# Mutating a nanobody against a clostridial cofactor biosynthesis protein

The starting design was a 120-residue nanobody that laid all three CDRs and part of its framework against a dinitrogenase iron-molybdenum cofactor biosynthesis domain-containing protein from Clostridia. Every structure and effect on binding here was computed from a predicted interface, not measured.

Target sequence: MGCIAVKVAIAKWENSISPLFDVSRELLVAEVERGQAITRRLVRFVEGDWFSRIEQVVNQGVETLICGGISDFYYRHLLARGIRVIPWVTGEVEEVLQAFGQNELSGKKFAMPGSGRWRRRCRGGW

Starting nanobody: QVQLQESGGGLVQPGGSLRLSCAASGSGVIILASGWYRQAPGKQREQVATILRNGRRFYADSVKGRFTISRDNAKNTVYLQMNSLKPEDTAVYYCNAFYAGINGDISMSWGQGTQVTVSS

Backbone model:
């Protein structure tokens, strides 16, 4: 057994991180060893209820999910199943995967704009 | 809670155009993203277009160049302009809103859907 491989899922839309996990159709599931992605496979969600969606992530055997926006409902359920969630990520999937492998994902270029600045508004809206 | 009301669906011939609207209501929430999704009979719901709070837009490859998502912040309304419609665009179209509530909890609401039928 060489270095420990880390298994990660990335919620994607085509070549980009999906802006919304709750409705994303695809996961890229990758194994990362020594900072390099050594396997990649595409998983497509089968439509179902929220429990089925959680199970489809859990069944990939990943330690970590990288995604864009995610509701607190899904966030809490994934955490309860032992999956680390790195939310509010933006960028191209391969750049994000490489940054994850090199522990550089916390850089500003991968943070969704405005992700840390939400304030309640009196009138509601955008 | 954000409530969503869709409108603008209908029957149109191939090559025609439709404009869908999704009006959002709810007090004390911040809308972070909104988008359009569609589901044809026997198929899974698919993403069509999404617009983020910062104005960034995403489109499915199948609609790029034909569909445009936009919003009117004063009306809390998101639009989907659909041009050059094809029979393959026939589906129920749903909008959603992804929002932060009063307590900062992040949630999503869906509209009830509007039928778009493209048929000669």
């Amino acid at each position: 057994m060489g270095c420990i491989a880390v298994k990660v899922a990335i919620a994607k839309w085509e070549n980009s991180i999906s802006p919304l996990f709750d409705v994303s159709r695809e996961l890229l599931v990758a194994e990362v060893e020594r900072g390099q992605a050594i396997t990649r496979r595409l998983v497509r969600f089968v439509e179902g209820d929220w429990f089925s969606r959680i199970e489809q992530v859990v069944n990939q055997g990943v330690e970590t999910l990288i995604c864009g926006g995610i509701s607190d409902f899904y966030y809490r359920h994934l955490l309860a199943r032992g999956i680390r969630v790195i939310p509010w990520v933006t960028g191209e999937v391969e750049e994000v995967l490489q940054a994850f492998g090199q522990n550089e994902l916390s850089g500003k270029k991968f943070a969704m704009p405005g992700s840390g600045r939400w304030r309640r508004r009196c009138r509601g809206g955008w | 809670q954000v409530q969503l009301q869709e409108s603008g669906g209908g029957l149109v011939q191939p090559g025609g155009s439709l404009r869908l609207s999704c009006a959002a209501s709810g007090s004390g929430v911040i809308i972070l993203a909104s988008g359009w999704y569609r589901q044809a009979p026997g198929k899974q719901r698919e993403q069509v277009a999404t617009i983020l709070r910062n104005g960034r837009r995403f489109y499915a490859d199948s609609v790029k160049g034909r569909f445009t998502i936009s919003r009117d912040n004063a009306k809390n309304t998101v639009y989907l302009q659909m041009n050059s419609l094809k029979p393959e665009d026939t589906a129920v179209y749903y909008c959603n809103a992804f929002y932060a509530g009063i307590n900062g909890d992040i949630s999503m609401s869906w509209g009830q859907g509007t039928q778009v039928t493209v048929s000669s």

Numbering is sequential along each chain rather than by an antibody scheme. CDR1 met the target's tail around W118 and W126, while CDR2 reached target W13, P19, T90 and P113. In CDR3, F98 rested on target L20, I70 and W88, and the backbone of I106 paired with target D72.

## Variant 1: I102P/I106N

Binder I102 made a backbone hydrogen bond to target R120, and I106 lay against target S71, D72, W88 and W118. The pair was predicted to be harmless, and the start remained the incumbent. P102 had no lasting contact. N106 gave up the packing but kept the backbone bonds to D72, which perhaps mattered more.

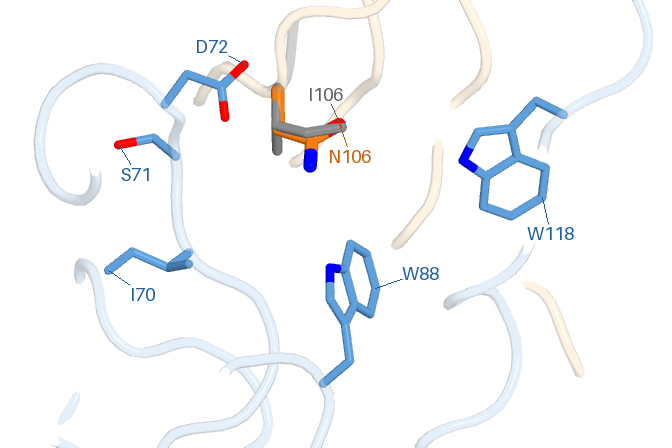
I106N near target D72, W88 and W118, with the old side chain gray, the new one orange and target residues blue. Here and below, any dashes link polar atoms that lie close in one sampled model; the text goes by what most predictions agree on, which may be fewer bonds.

## Variant 2: I106K/S107H

Beside I106 and its tryptophan contacts, binder S107 only grazed target S71. Predicted binding was essentially unchanged. H107 stayed peripheral, while K106 kept the backbone bonds and still touched target W88 and W118, its long aliphatic stem plausibly standing in for isoleucine.

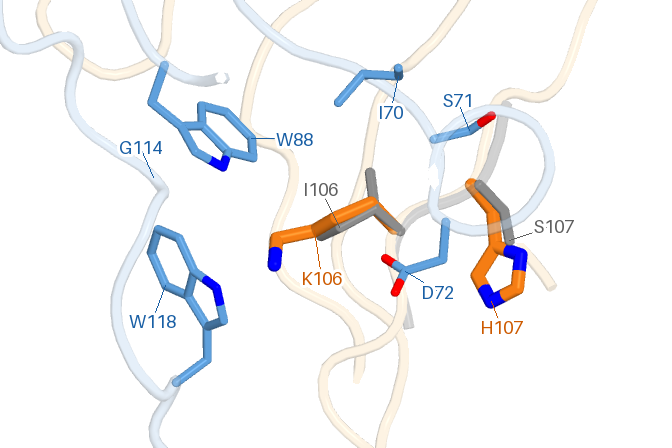
I106K/S107H near target S71, D72, W88 and W118.

## Variant 3: A33L/I106P

A33 in CDR1 touched target L20, and I106 supplied the backbone pairing with target D72. This variant was predicted to bind far more weakly. The pose shifted, L33 met target M112, and P106 lost the D72 bonds despite still touching W88 and W118. Proline lacks an amide hydrogen, making it the likely culprit, though it was not tested alone.

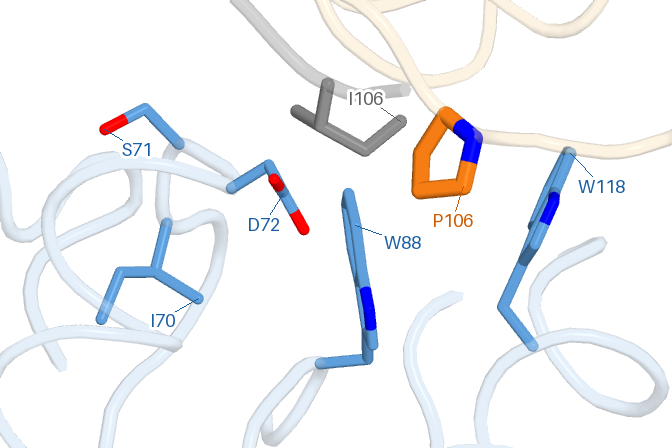
I106P near target D72, W88 and W118.

## Variant 4: G26A/G104A

Binder G26 and G104 brushed target G124 and D72, respectively. Two alanines were predicted to be tolerated, without gain. A26 formed a backbone bond with target G125 and A104 remained marginal, so both sites apparently had room for a methyl group.

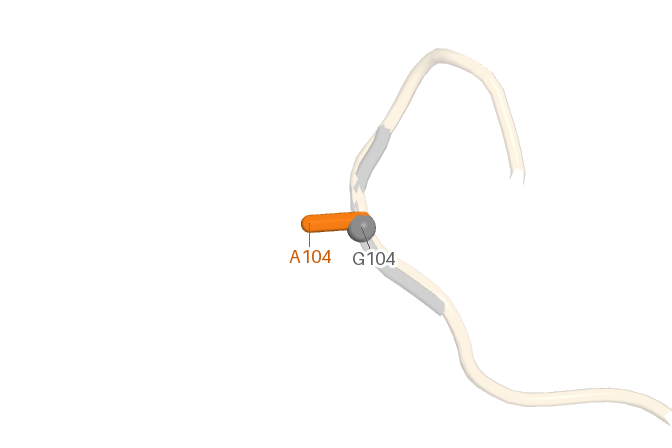
G104A, with no target residue close enough to be drawn.

## Variant 5: G28N/Y59S

G28 in CDR1 skirted target R120 and C122 to G124, while Y59 in CDR2 scarcely reached target W13 and E14. The prediction hardly moved. Both replacements stayed at the fringe, where small polar side chains probably cost little.

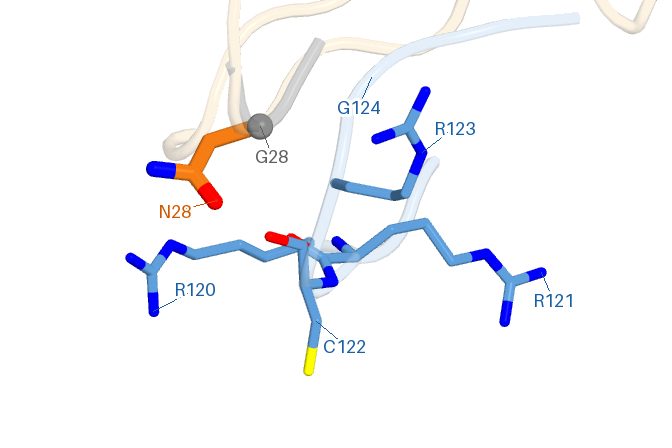
G28N beside target R120 to G124.

## Variant 6: G26S/F58L

Binder G26 lay at the edge near target G124, whereas F58 leaned on target W13 and P19. These mutations were predicted to be harmless. S26 grazed target G125, and L58 kept both contacts, suggesting that this patch could do without an aromatic partner.

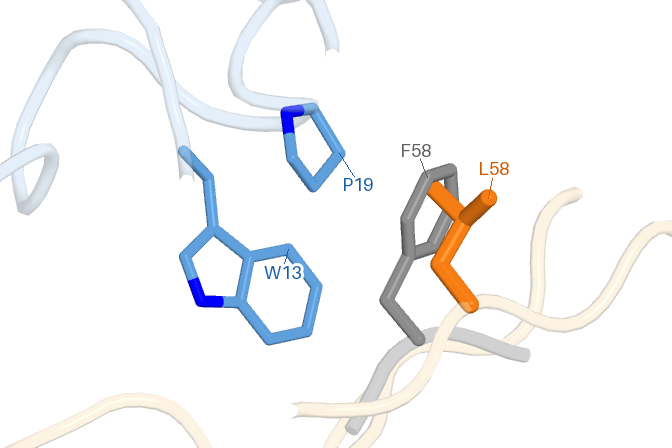
F58L against target W13 and P19.

## Variant 7: T50S/L52D

In CDR2, T50 rested on target P19 and L52 on target M112. The combination was predicted to be severely damaging, and no reliable pose emerged. Trimming one contact while placing a charge beside methionine may have undermined a nonpolar patch, but neither mutation could be blamed individually.

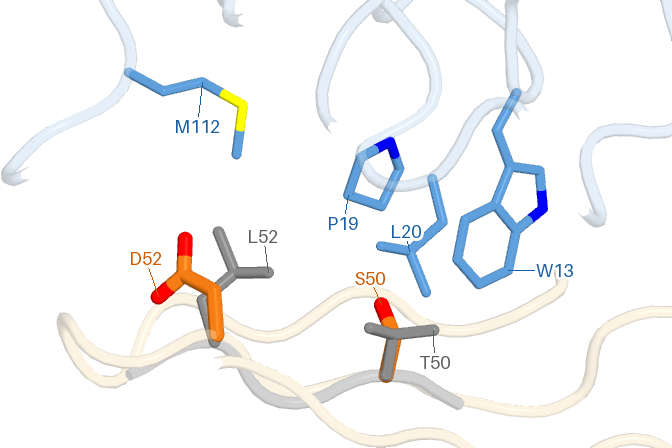
T50S/L52D laid onto the earlier pose, near target P19 and M112.

## Variant 8: I30Y/N54M

Binder I30 lay along target W118 to R120, and N54 touched target P113. The effect was predicted to be neutral. Y30 kept W118 and reached target C122, while M54 stayed on P113, apparently exchanging one set of contacts for a comparable one.

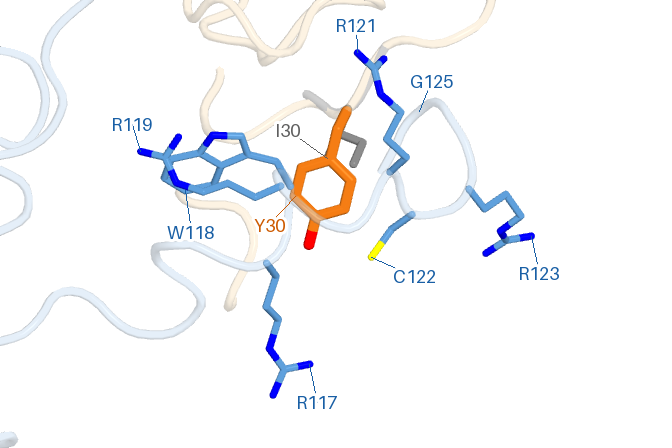
I30Y near target W118, R119 and C122.

## Variant 9: L52V/R53H/R56Y

Binder L52 touched target M112, R53 lay on target W126 and bonded to its backbone, and R56 hydrogen-bonded to target T90. Much weaker binding was predicted, with no dependable pose. Losing two long hydrogen-bond donors together may have loosened CDR2, although the valine could also have contributed.

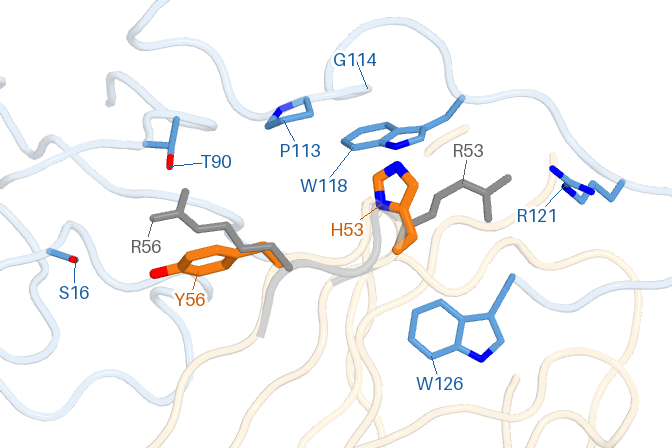
R53H/R56Y laid onto the earlier pose, near target T90, P113 and W126.

## Variant 10: I30Y/L52Q

Binder I30 contacted target W118 to R120, and L52 contacted target M112. The pair was predicted to be tolerated. In a shifted pose, Y30 met target G114 and R119, while Q52 touched target P113 and bonded to T90 as binder R56 let go of it. Position 52 could evidently accept a polar residue.

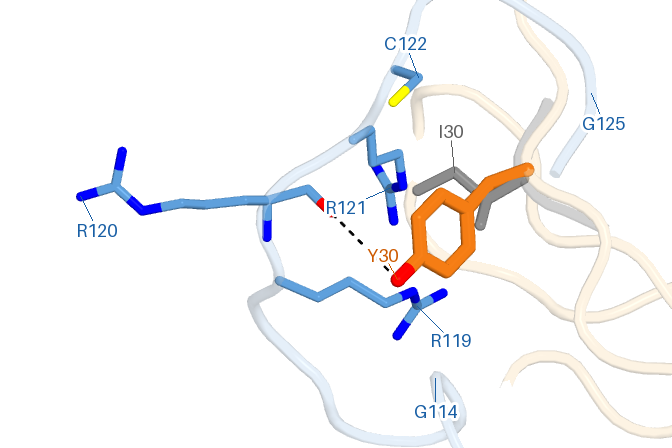
I30Y near target G114 and R119, with the old binder laid onto the new pose.

## Variant 11: A100R/I106N

A100 in CDR3 had no stable partner, while I106 covered target S71, D72, W88 and W118. This variant was predicted to bind more tightly and became the incumbent. R100 bonded to the backbone of target G114 and lay against W118, and N106 retained W88 and the D72 bonds. Since I106N had brought no gain alongside I102P, arginine's reach was the likelier cause, though it was never isolated.

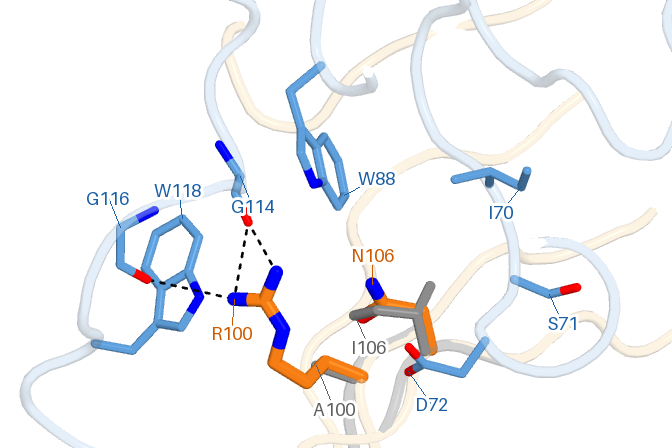
A100R/I106N near target D72, W88, G114 and W118.

## Variant 12: A33L/L52D

In the new incumbent, A33 still touched target L20, and L52 target M112. The mutations were predicted to be advantageous and were carried forward. L33 settled on target P19, D52 only skimmed target P113, and CDR1 lost two backbone bonds to target G125.

Each mutation had earlier belonged to a strongly damaging pair. The larger L33 may have made up for nonpolar contact lost at 52, with binder T50 and the backbone pairing at 106 now intact, but the background had changed too.

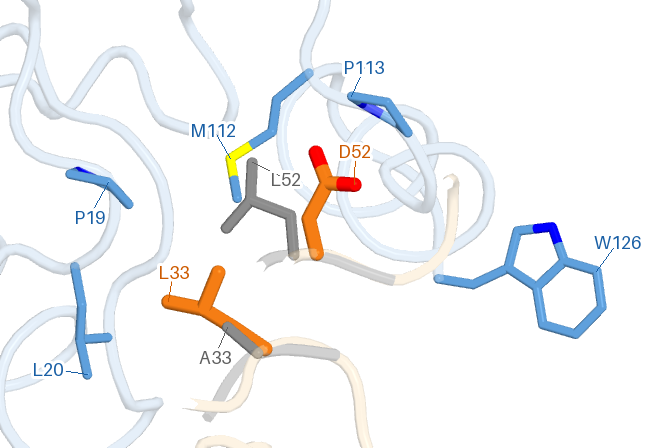
A33L/L52D near target P19, L20, M112 and P113.

## Variant 13: R56K/F58Y

Binder R56 bonded to target T90, and F58 sat on target W13 and P19. These conservative mutations were predicted to be harmless, leaving the incumbent in place. Y58 preserved the packing, while K56 lost the hydrogen bond, which therefore seemed dispensable.

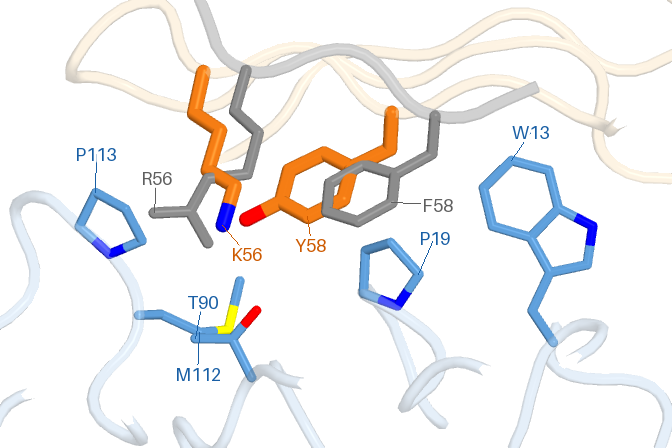
R56K/F58Y near target W13, P19 and T90.

## Variant 14: D52N/D105T/M108L

Binder D52 grazed target P113, and M108 touched target D22. Binder D105 formed a salt bridge with target R76, despite lying near the like-charged D72. The set was predicted to be harmful. N52 remained marginal, L108 moved to target L20, T105 lost the bridge, and binder N106 lost one bond to D72. Those polar losses plausibly outweighed any relief of repulsion, though L108 may have shared the blame.

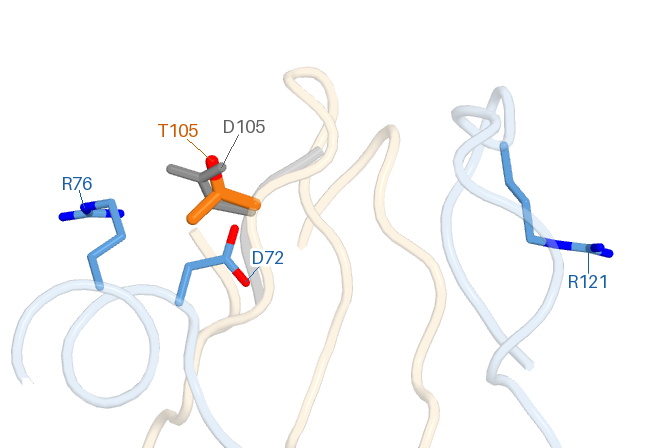
D105T near target D72, R76 and R121.

## Variant 15: R56K/N106Y/M108L

Binder R56 and N106 bonded to target T90 and D72, respectively, and M108 touched target D22. Weaker binding was predicted. K56 lost its bond and L108 again turned to target L20, yet Y106 kept the backbone bonds and added packing against target W88 and W118. The contacts gave no clear explanation, although M108L was common to this setback and the previous one.

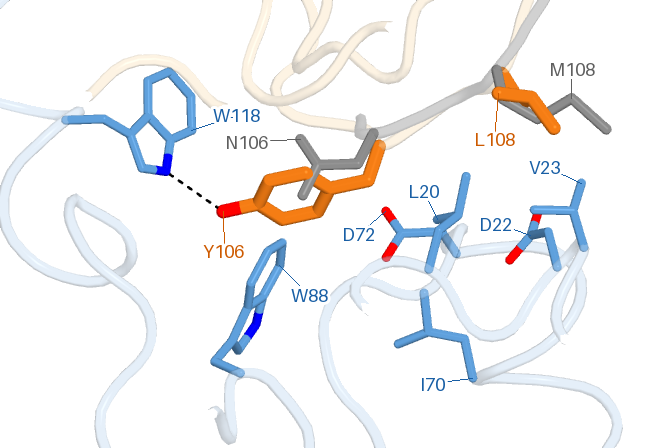
N106Y/M108L near target L20, D22, D72 and W88.

## Variant 16: R56K/N106T

The binder's partners for target T90 and D72 changed again, this time with M108 retained. The pair was predicted to be tolerated, but no better. K56 hardly reached T90, while T106 touched target W88 and added bonds to the I70 and D72 backbone. Extra hydrogen bonds may merely have repaid the cost of displacing water.

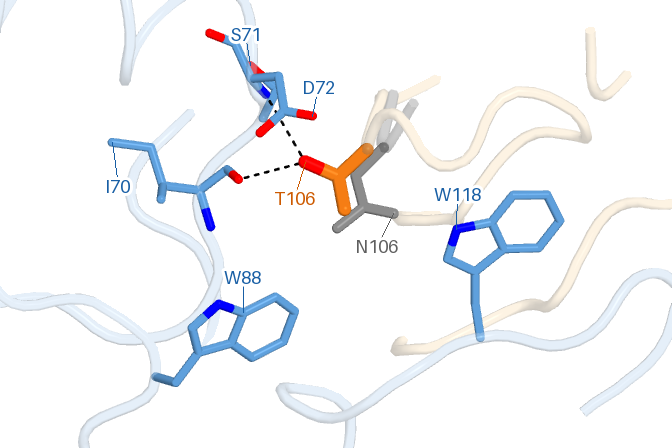
N106T near target I70, D72 and W88.

## Variant 17: R56K/F58Y/Y59I

Binder R56 bonded to target T90, F58 covered target W13 and P19, and Y59 brushed target W13 and E14. Together the mutations were predicted to be helpful, giving a new incumbent. K56 and Y58 behaved as in variant 13, which pointed to Y59I as the difference in this background. I59 still made only slight contact, so the interface did not explain the gain.

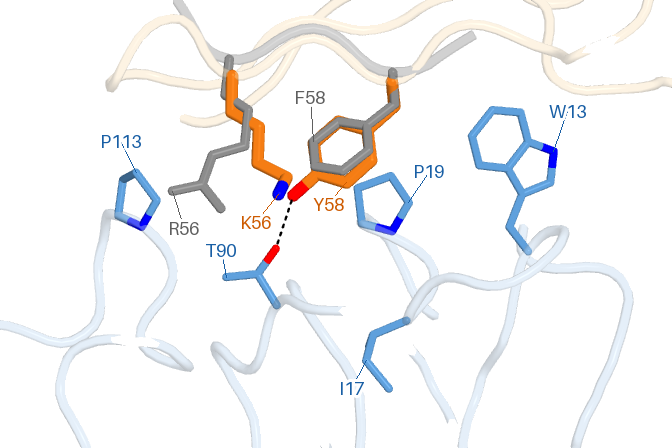
R56K/F58Y near target W13, I17, P19 and T90.

## The final design

Variant 17 was the best overall. It carried A33L/L52D/R56K/F58Y/Y59I/A100R/I106N and was predicted to bind far more tightly than the start, with a confidently modelled interface.

Final nanobody: QVQLQESGGGLVQPGGSLRLSCAASGSGVIILLSGWYRQAPGKQREQVATIDRNGKRYIADSVKGRFTISRDNAKNTVYLQMNSLKPEDTAVYYCNAFYRGINGDNSMSWGQGTQVTVSS

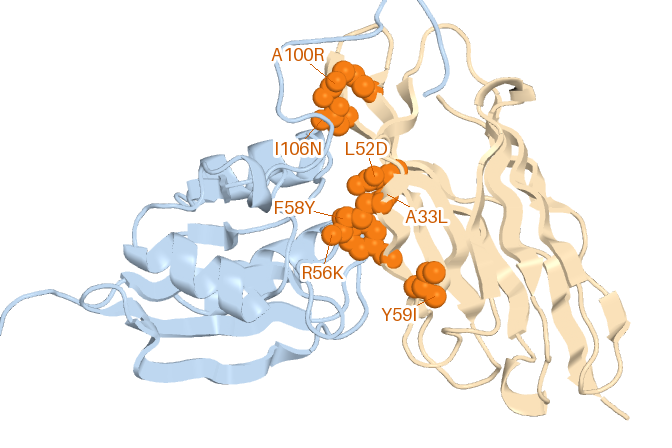
The final complex, with the target pale blue, the binder pale orange and side chains that differ from the start as orange spheres.

## What this target wants

The predictions favored a CDR3 whose backbone at 106 paired with target D72, and several side chains served there. Around it they favored arginine at 100 reaching target G114, aspartate at 105 facing target R76, and methionine at 108, though each was judged only in combination.

Nonpolar side chains carried much of the rest: binder L33 on target P19 and L20, an aromatic residue or leucine at 58 on target W13 and P19, and the unmutated F98 on target L20 and W88. CDR1 bonded through its backbone to target G125, and framework Y37 and W110 covered target V23. Isoleucine was favored at binder position 59 alongside K56 and Y58.

The predictions argued against proline at 106, the combinations containing D105T or M108L, and the CDR2 sets T50S/L52D and L52V/R53H/R56Y. Those warnings depended on context, since A33L and L52D each appeared in a damaging variant before being favored together.